# Side-chain replacements in a minibinder against an NYN domain protein

Our target is an NYN domain-containing protein from the Microgenomates group, possibly just one domain of it: MKRKIGCFAFVDASNIIYGAKAEGWYIDQKKLIRYLKYKFSVKKAFFYYGKDSKNIHKENFLKKLKQFGYILRVKEIKRFGTRTKANCDVDLTMDMLLMIKEYHKAIVLTGDGDFAPLFKYLISKKKEIIIISSPKRTAKELKKIVGDKHIDFGSLKYLLEYKKKRETLN

Our starting binder has 72 residues: MDLADMTPEQRVKLMTVRVSMHSEELRAGGDGDDESDIVASYIYAQFRPYAASPEQYREEVRQAREAVRRQR

Computed backbone of the complex, before any changes:
């Protein structure tokens, strides 16, 4: 019997980008979506990103992500005194809940413990949840919830590392 | 309108509206109150930086939760 629902990926961009930076490397987002498709047969990969509207370089970054096959969920950062306002948690949560009948397995790239209630709920509805994140930057509650379905993002560095060209020194 | 410029009453109203809108979208998709409560917690958290104190934030959230319950 051929199964009609599949695997989706949900990428909490700021969480994994900061996680890789903290470990001294940069993620190649093209390699990442290829890995997700190869390893997990991901049908759709959603990318949640807070964009600073003043940076044209980020517009080109977003265009490339679309070309790589990501489905973008972009929220503009609004500058606000000393506070930052880019928060995509609601968007990711709504997508996972509204599409719950479209996947049986979800690969979620985040270590943010604020997702614990969402993941507990999805698991109770018999969804397989795999998280990919840095072990040191992953909430203890998330590790408890998913058990052995946690992949150390640092262990993927060799596969996913972006090697930047040196252009100019300012 | 910027959240920083809102009064506590205005923030409570906005929280209530946003939770209700997402709850209706979830309900149209076949979800129920459990899913709405999950999303609501993330919506309330977005307002924490704008309250004058943690105590004021908790009171604003309490009022928004009460208002959402009356709409169910």
């Amino acid at each position: 019997m051929k199964r009609k629902i599949g695997c989706f990926a949900f990428v909490d961009a700021s969480n994994i980008i900061y996680g890789a930076k903290a470990e001294g490397w940069y993620i190649d987002q093209k390699k990442l979506i290829r890995y997700l498709k190869y390893k997990f047969s991901v049908k759709k990969a959603f990318f949640y990103y807070g964009k600073d509207s003043k940076n044209i370089h980020k517009e080109n970054f977003l265009k490339k992500l679309k070309q790589f096959g990501y489905i973008l969920r972009v929220k503009e950062i609004k500058r606000f005194g000393t506070r930052t306002k880019a928060n995509c948690d609601v968007d990711l949560t709504m997508d996972m809940l509204l599409m719950i009948k479209e996947y049986h397995k979800a690969i979620v790239l985040t270590g943010d413990g604020d997702f614990a209630p969402l993941f507990k709920y999805l698991i109770s509805k018999k969804k397989e949840i795999i998280i990919i994140s840095s072990p040191k930057r992953t909430a203890k509650e998330l590790k408890k919830i998913v058990g052995d379905k946690h992949i150390d993002f640092g262990s993927l560095k060799y596969l996913l590392e972006y090697k930047k060209k040196r252009e100019t020194l300012n | 309108m910027d959240l920083a410029d809102m009064t506590p009453e205005q923030r409570v109203k906005l929280m209530t509206v946003r939770v209700s809108m997402h709850s209706e979208e979830l309900r149209a998709g076949g979800d129920g109150d459990d899913e709405s409560d999950i999303v609501a917690s993330y919506i309330y958290a977005q307002f924490r930086p704008y309250a004058a104190s943690p105590e004021q934030y908790r009171e604003e959230v309490r009022q928004a939760r009460e208002a959402v319950r009356r709409q169910r």

Let's look at the site. The target's helices present a hydrophobic surface of Val90, Met94, Leu97, Leu98, Leu118 and Tyr121, with polar Thr93 and acidic Asp114 alongside. The binder lays two helices across it. All structures and outcomes here are computed, and none has been checked by experiment. We compare each variant with the baseline, the best design so far.

## Tyrosine 42 to valine

We begin in the binder's second helix, where tyrosine 42 to valine gives a large predicted gain. Tyrosine touches the target's Thr93, Asp114 and Phe115 and hydrogen-bonds to the Asp114 backbone. Valine sits against Asp89, Val90 and Thr93. Meanwhile, binder Ile38 reaches target Leu97 and Pro117, and binder Ala45 meets Asp114. The smaller side chain may let the helix settle more comfortably. Val42 enters the baseline.

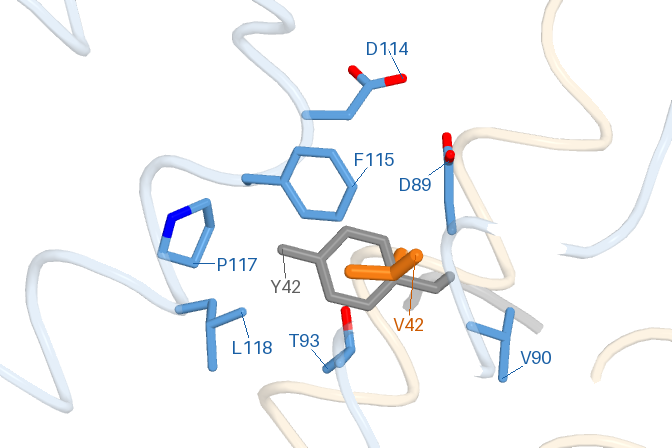
Tyrosine 42 to valine, with the old side chain gray, the new one orange, and target residues including Asp89, Val90, Thr93 and Asp114 blue. The close-ups each come from a single predicted structure, whose polar contacts are dashed; some don't hold up in repeat predictions, and the text doesn't count them.

## Isoleucine 38 to glutamate

One turn earlier, isoleucine 38 to glutamate is predicted to bind far worse. Isoleucine nestles among the target's Leu97, Pro117, Leu118 and Tyr121. The variant cannot be placed reliably, so we have no new contacts to read, but burying a charge there is probably costly. We keep isoleucine.

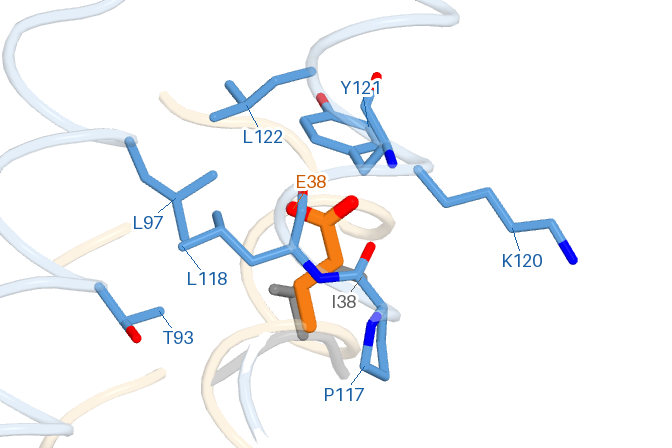
Isoleucine 38 to glutamate, overlaid on the baseline pose, with target Leu97, Pro117, Leu118 and Tyr121.

## Aspartate 34 to phenylalanine

Aspartate 34 to phenylalanine, also in the second helix, brings a large predicted loss. Aspartate only grazes target Tyr121. Phenylalanine makes fuller contact, while binder Glu35 loses target Leu97. Those changes hardly explain so large a drop, and the baseline stands.

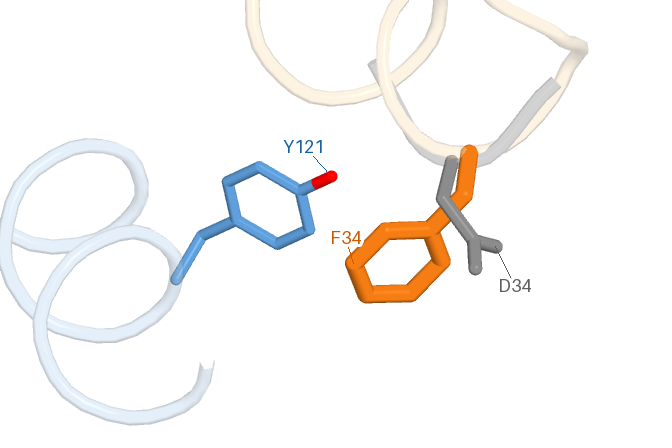
Aspartate 34 to phenylalanine, beside target Tyr121.

## Aspartate 34 to glutamate

At the same position, aspartate 34 to glutamate is predicted to bind better. Glutamate also rests against target Tyr121, although binder Ile38 loses Leu97 and Pro117. Since phenylalanine reaches that tyrosine too, contact alone cannot be the explanation. Perhaps extra reach helps when the side chain stays flexible and acidic. We carry Glu34 forward.

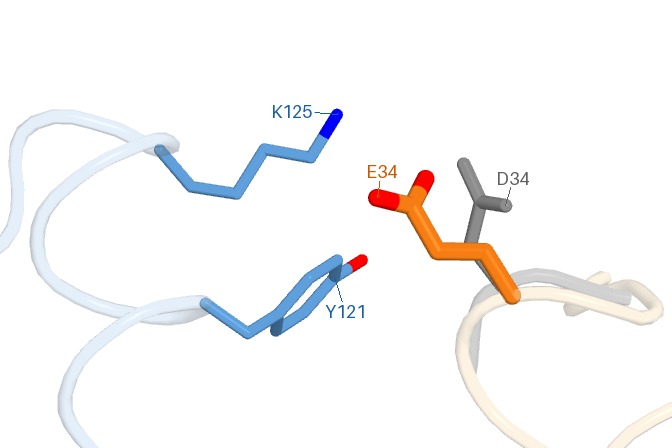
Aspartate 34 to glutamate, with target Tyr121 and Lys125.

## Glutamate 25 to arginine

Over in the first helix, glutamate 25 to arginine leaves predicted binding about the same. Glutamate touches target Met94 and Leu98, and arginine keeps only Met94. Elsewhere, binder Asp31 gains a hydrogen bond to target Tyr121 and a salt bridge to Lys125, and binder Val39 meets Thr93. These additions bring no net benefit, so Glu25 stays.

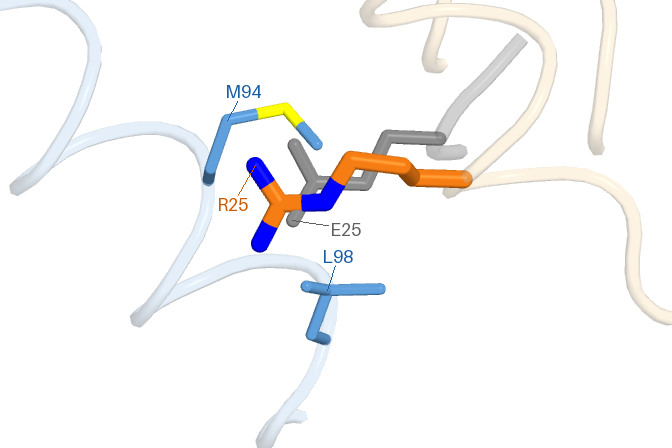
Glutamate 25 to arginine, near target Met94 and Leu98.

## Valine 39 to methionine

Back in the second helix, valine 39 to methionine produces a large predicted loss. Valine lies against target Met94, and methionine adds Thr93. Binder Glu34 gains a salt bridge to target Lys125, and binder Ile38 and Ser41 reach Pro117, while binder Glu35 loses Leu97. The longer side chain may crowd the interface, though the contacts do not establish that. We retain valine.

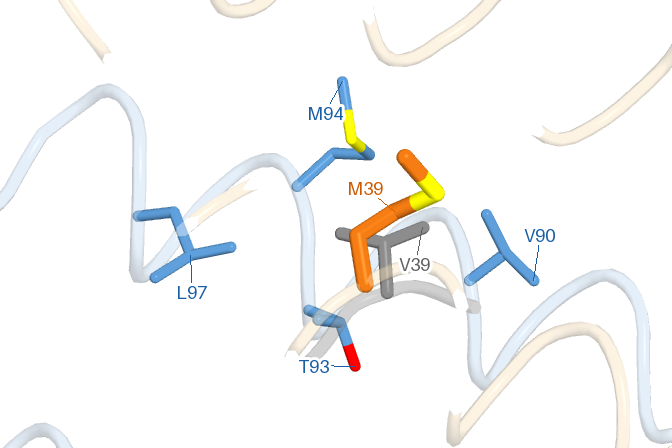
Valine 39 to methionine, among target Val90, Thr93, Met94 and Leu97.

## Isoleucine 43 to tryptophan

A turn further along, the variant carrying isoleucine 43 to tryptophan is predicted to bind much worse. Both side chains touch target Val90, so the contacts offer no explanation. A broad, rigid ring may simply fit poorly here. Ile43 remains.

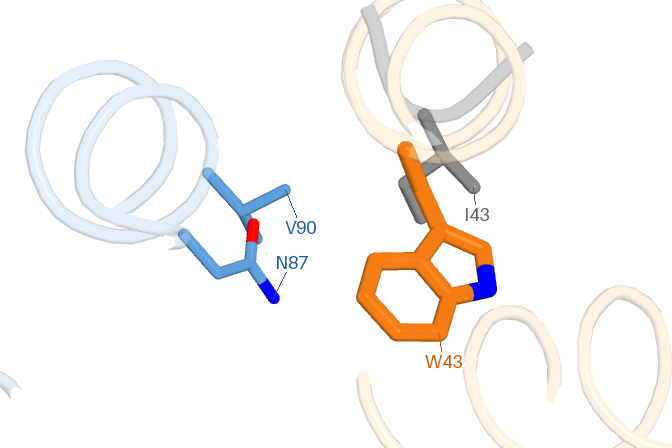
Isoleucine 43 to tryptophan, with target Asn87 and Val90.

## Alanine 45 to arginine

On the same helix, alanine 45 to arginine gives a predicted loss. Alanine touches target Asp114, and arginine keeps that contact while adding a salt bridge. Why doesn't that help? Possibly the pairing fails to repay the cost of restraining a long side chain and stripping water from the charges. We stay with alanine.

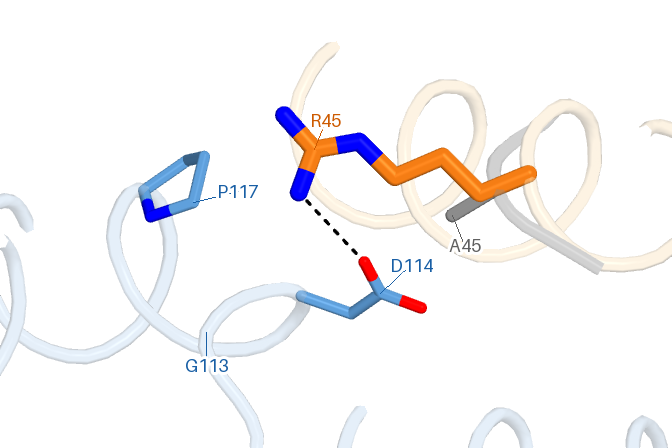
Alanine 45 to arginine, near target Gly113, Asp114 and Pro117.

## Glutamine 46 to methionine

Next door, glutamine 46 to methionine is predicted to bind far worse. Glutamine rests against target Ala86 and hydrogen-bonds to its backbone. Methionine finds no lasting partner, the binder shifts, and its Ile43 leaves target Val90. Methionine is similar in length but lacks the amide, which suggests that the polar tip helps position the helix. The baseline is unchanged.

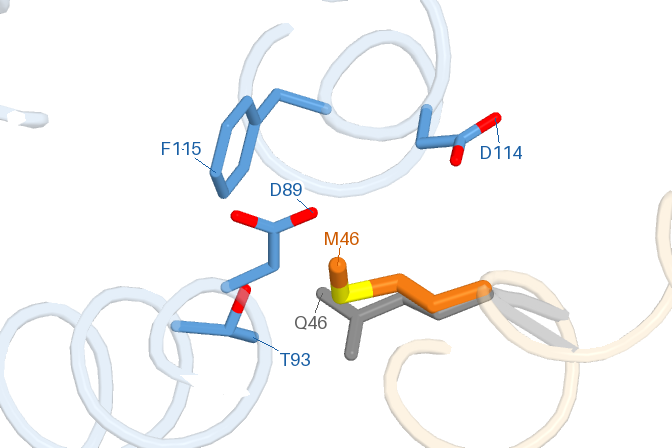
Glutamine 46 to methionine, with the old binder overlaid on the new pose, beside target Asp89, Thr93, Asp114 and Phe115.

## Glutamine 46 to isoleucine

With glutamine 46 to isoleucine, the predicted loss is again large. This variant has no trustworthy placement on the target. Isoleucine's side chain cannot reproduce the hydrogen bond to Ala86 either, which fits the same interpretation. We keep glutamine.

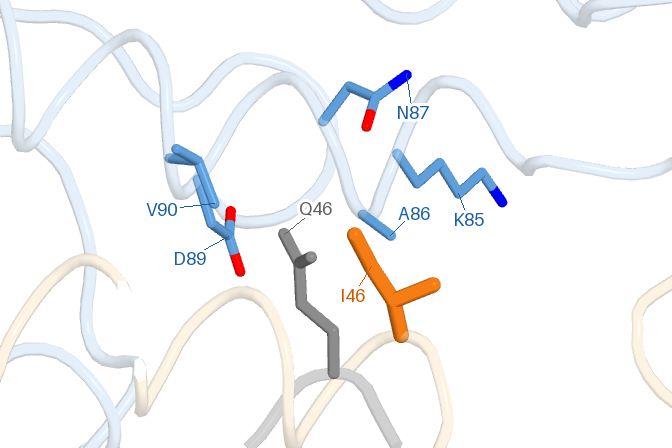
Glutamine 46 to isoleucine, overlaid on the baseline pose, with target Lys85, Ala86, Asn87, Asp89 and Val90.

## Aspartate 31 to phenylalanine

In the loop between these binder helices, aspartate 31 to phenylalanine yields a predicted gain. Aspartate just brushes target Leu97 and Leu98. Phenylalanine lies against both and extends to Ile100. The likely benefit is that a nonpolar ring covers a greasy patch poorly served by a carboxylate. Phe31 joins the baseline.

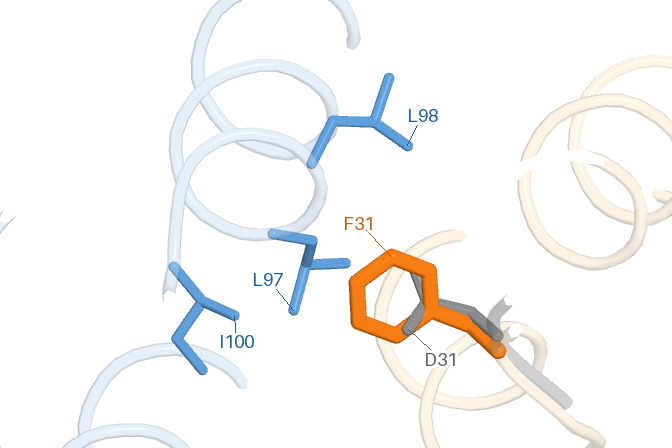
Aspartate 31 to phenylalanine, with target Leu97, Leu98 and Ile100.

## Histidine 22 to alanine

In the first helix, histidine 22 to alanine makes little difference to predicted binding. Histidine touches target Val90 and Met94, while alanine reaches only Met94. The ring appears dispensable, but without a gain we leave it in place.

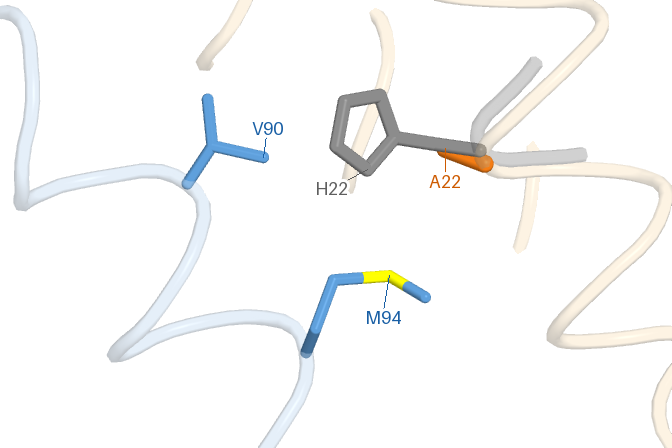
Histidine 22 to alanine, beside target Val90 and Met94.

## Glutamate 25 to leucine

Predicted binding holds level with glutamate 25 to leucine. Like arginine, leucine keeps target Met94 and gives up Leu98, and here binder Pro49 picks up target Arg83. This position seems to tolerate quite different chemistry. Glutamate remains in the baseline.

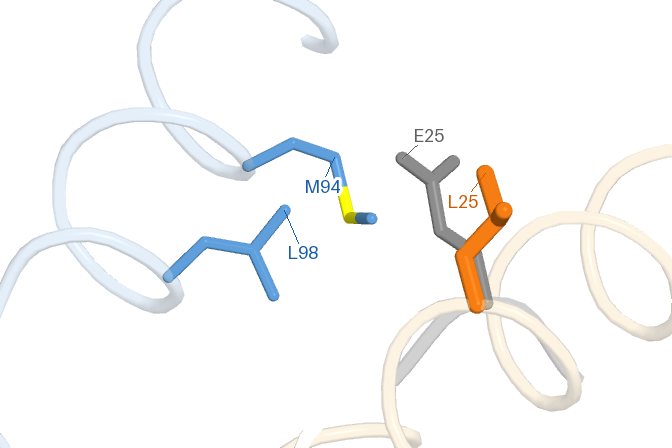
Glutamate 25 to leucine, near target Met94 and Leu98.

## Isoleucine 38 to asparagine

In the second helix, isoleucine 38 to asparagine causes a large predicted loss. Both residues touch target Leu118 and Tyr121. Binder Phe31 loses target Leu97, while binder Pro49 gains Arg83. Together with the glutamate variant, this suggests that the patch needs a nonpolar partner, with even an uncharged amide fitting badly. Ile38 stays.

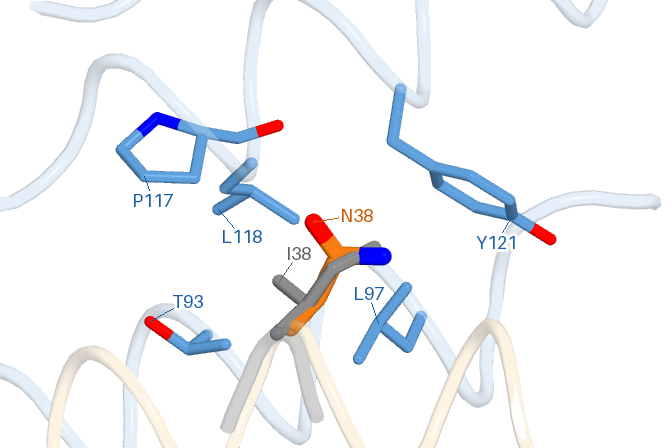
Isoleucine 38 to asparagine, among target Leu97, Pro117, Leu118 and Tyr121.

## Arginine 48 to lysine

Further along that helix, arginine 48 to lysine is predicted to bind about as well as the baseline. Arginine forms a salt bridge with target Asp114, whereas lysine makes no consistent contact. That bridge apparently contributes little. We do not adopt the replacement.

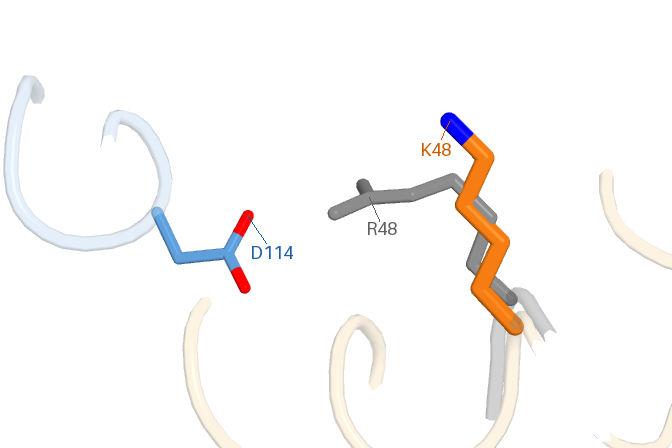
Arginine 48 to lysine, with target Asp114.

## Histidine 22 to isoleucine

Histidine 22 to isoleucine leaves predicted binding essentially unchanged. Like alanine, isoleucine retains target Met94 and loses Val90, so a greasier side chain seems to offer no advantage here. We keep histidine.

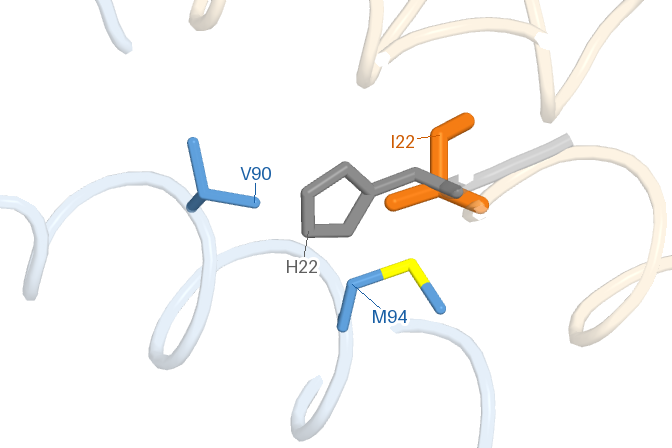
Histidine 22 to isoleucine, beside target Val90 and Met94.

## The resulting design and what the target favors

The best design combines tyrosine 42 to valine, aspartate 34 to glutamate and aspartate 31 to phenylalanine. It is predicted to bind far better than the start, with a confidently modelled interface.

Here is its sequence: MDLADMTPEQRVKLMTVRVSMHSEELRAGGFGDEESDIVASVIYAQFRPYAASPEQYREEVRQAREAVRRQR

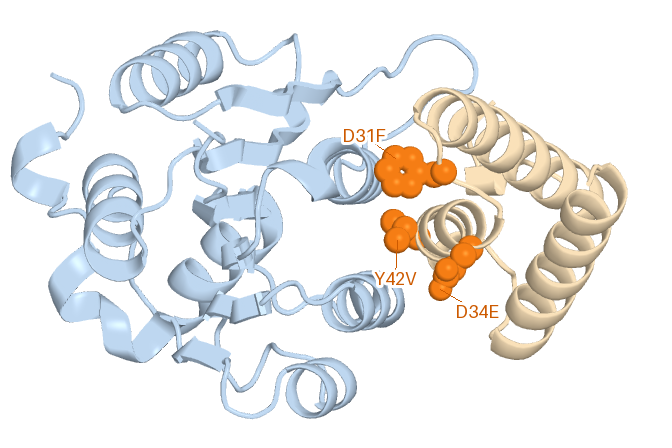
The whole final complex, with the target pale blue, the binder pale orange, and side chains that differ from the start as orange spheres.

So what does this target want? The predictions favor compact hydrophobic side chains along the binder's second helix: Ile38 against target Leu118 and Tyr121, Val39 against Met94, and Val42 and Ile43 around Val90. Nearby, they favor an aromatic residue at binder position 31, over target Leu97, Leu98 and Ile100, and glutamate at 34, beside Tyr121.

They also favor a small residue at binder position 45 and glutamine at 46. That glutamine touches target Asn87 in the final model, so its exact partner in the loop is uncertain. Binder Leu26 covers target Met94, Leu97 and Leu98 but is never varied, while positions 22, 25 and 48 tolerate the replacements tried.

The predictions argue against polarity at binder position 38, extra bulk at 39, 42 or 43, phenylalanine at 34, arginine at 45 and nonpolar replacements at 46. On this surface, they favor a well-fitted side chain over an added salt bridge.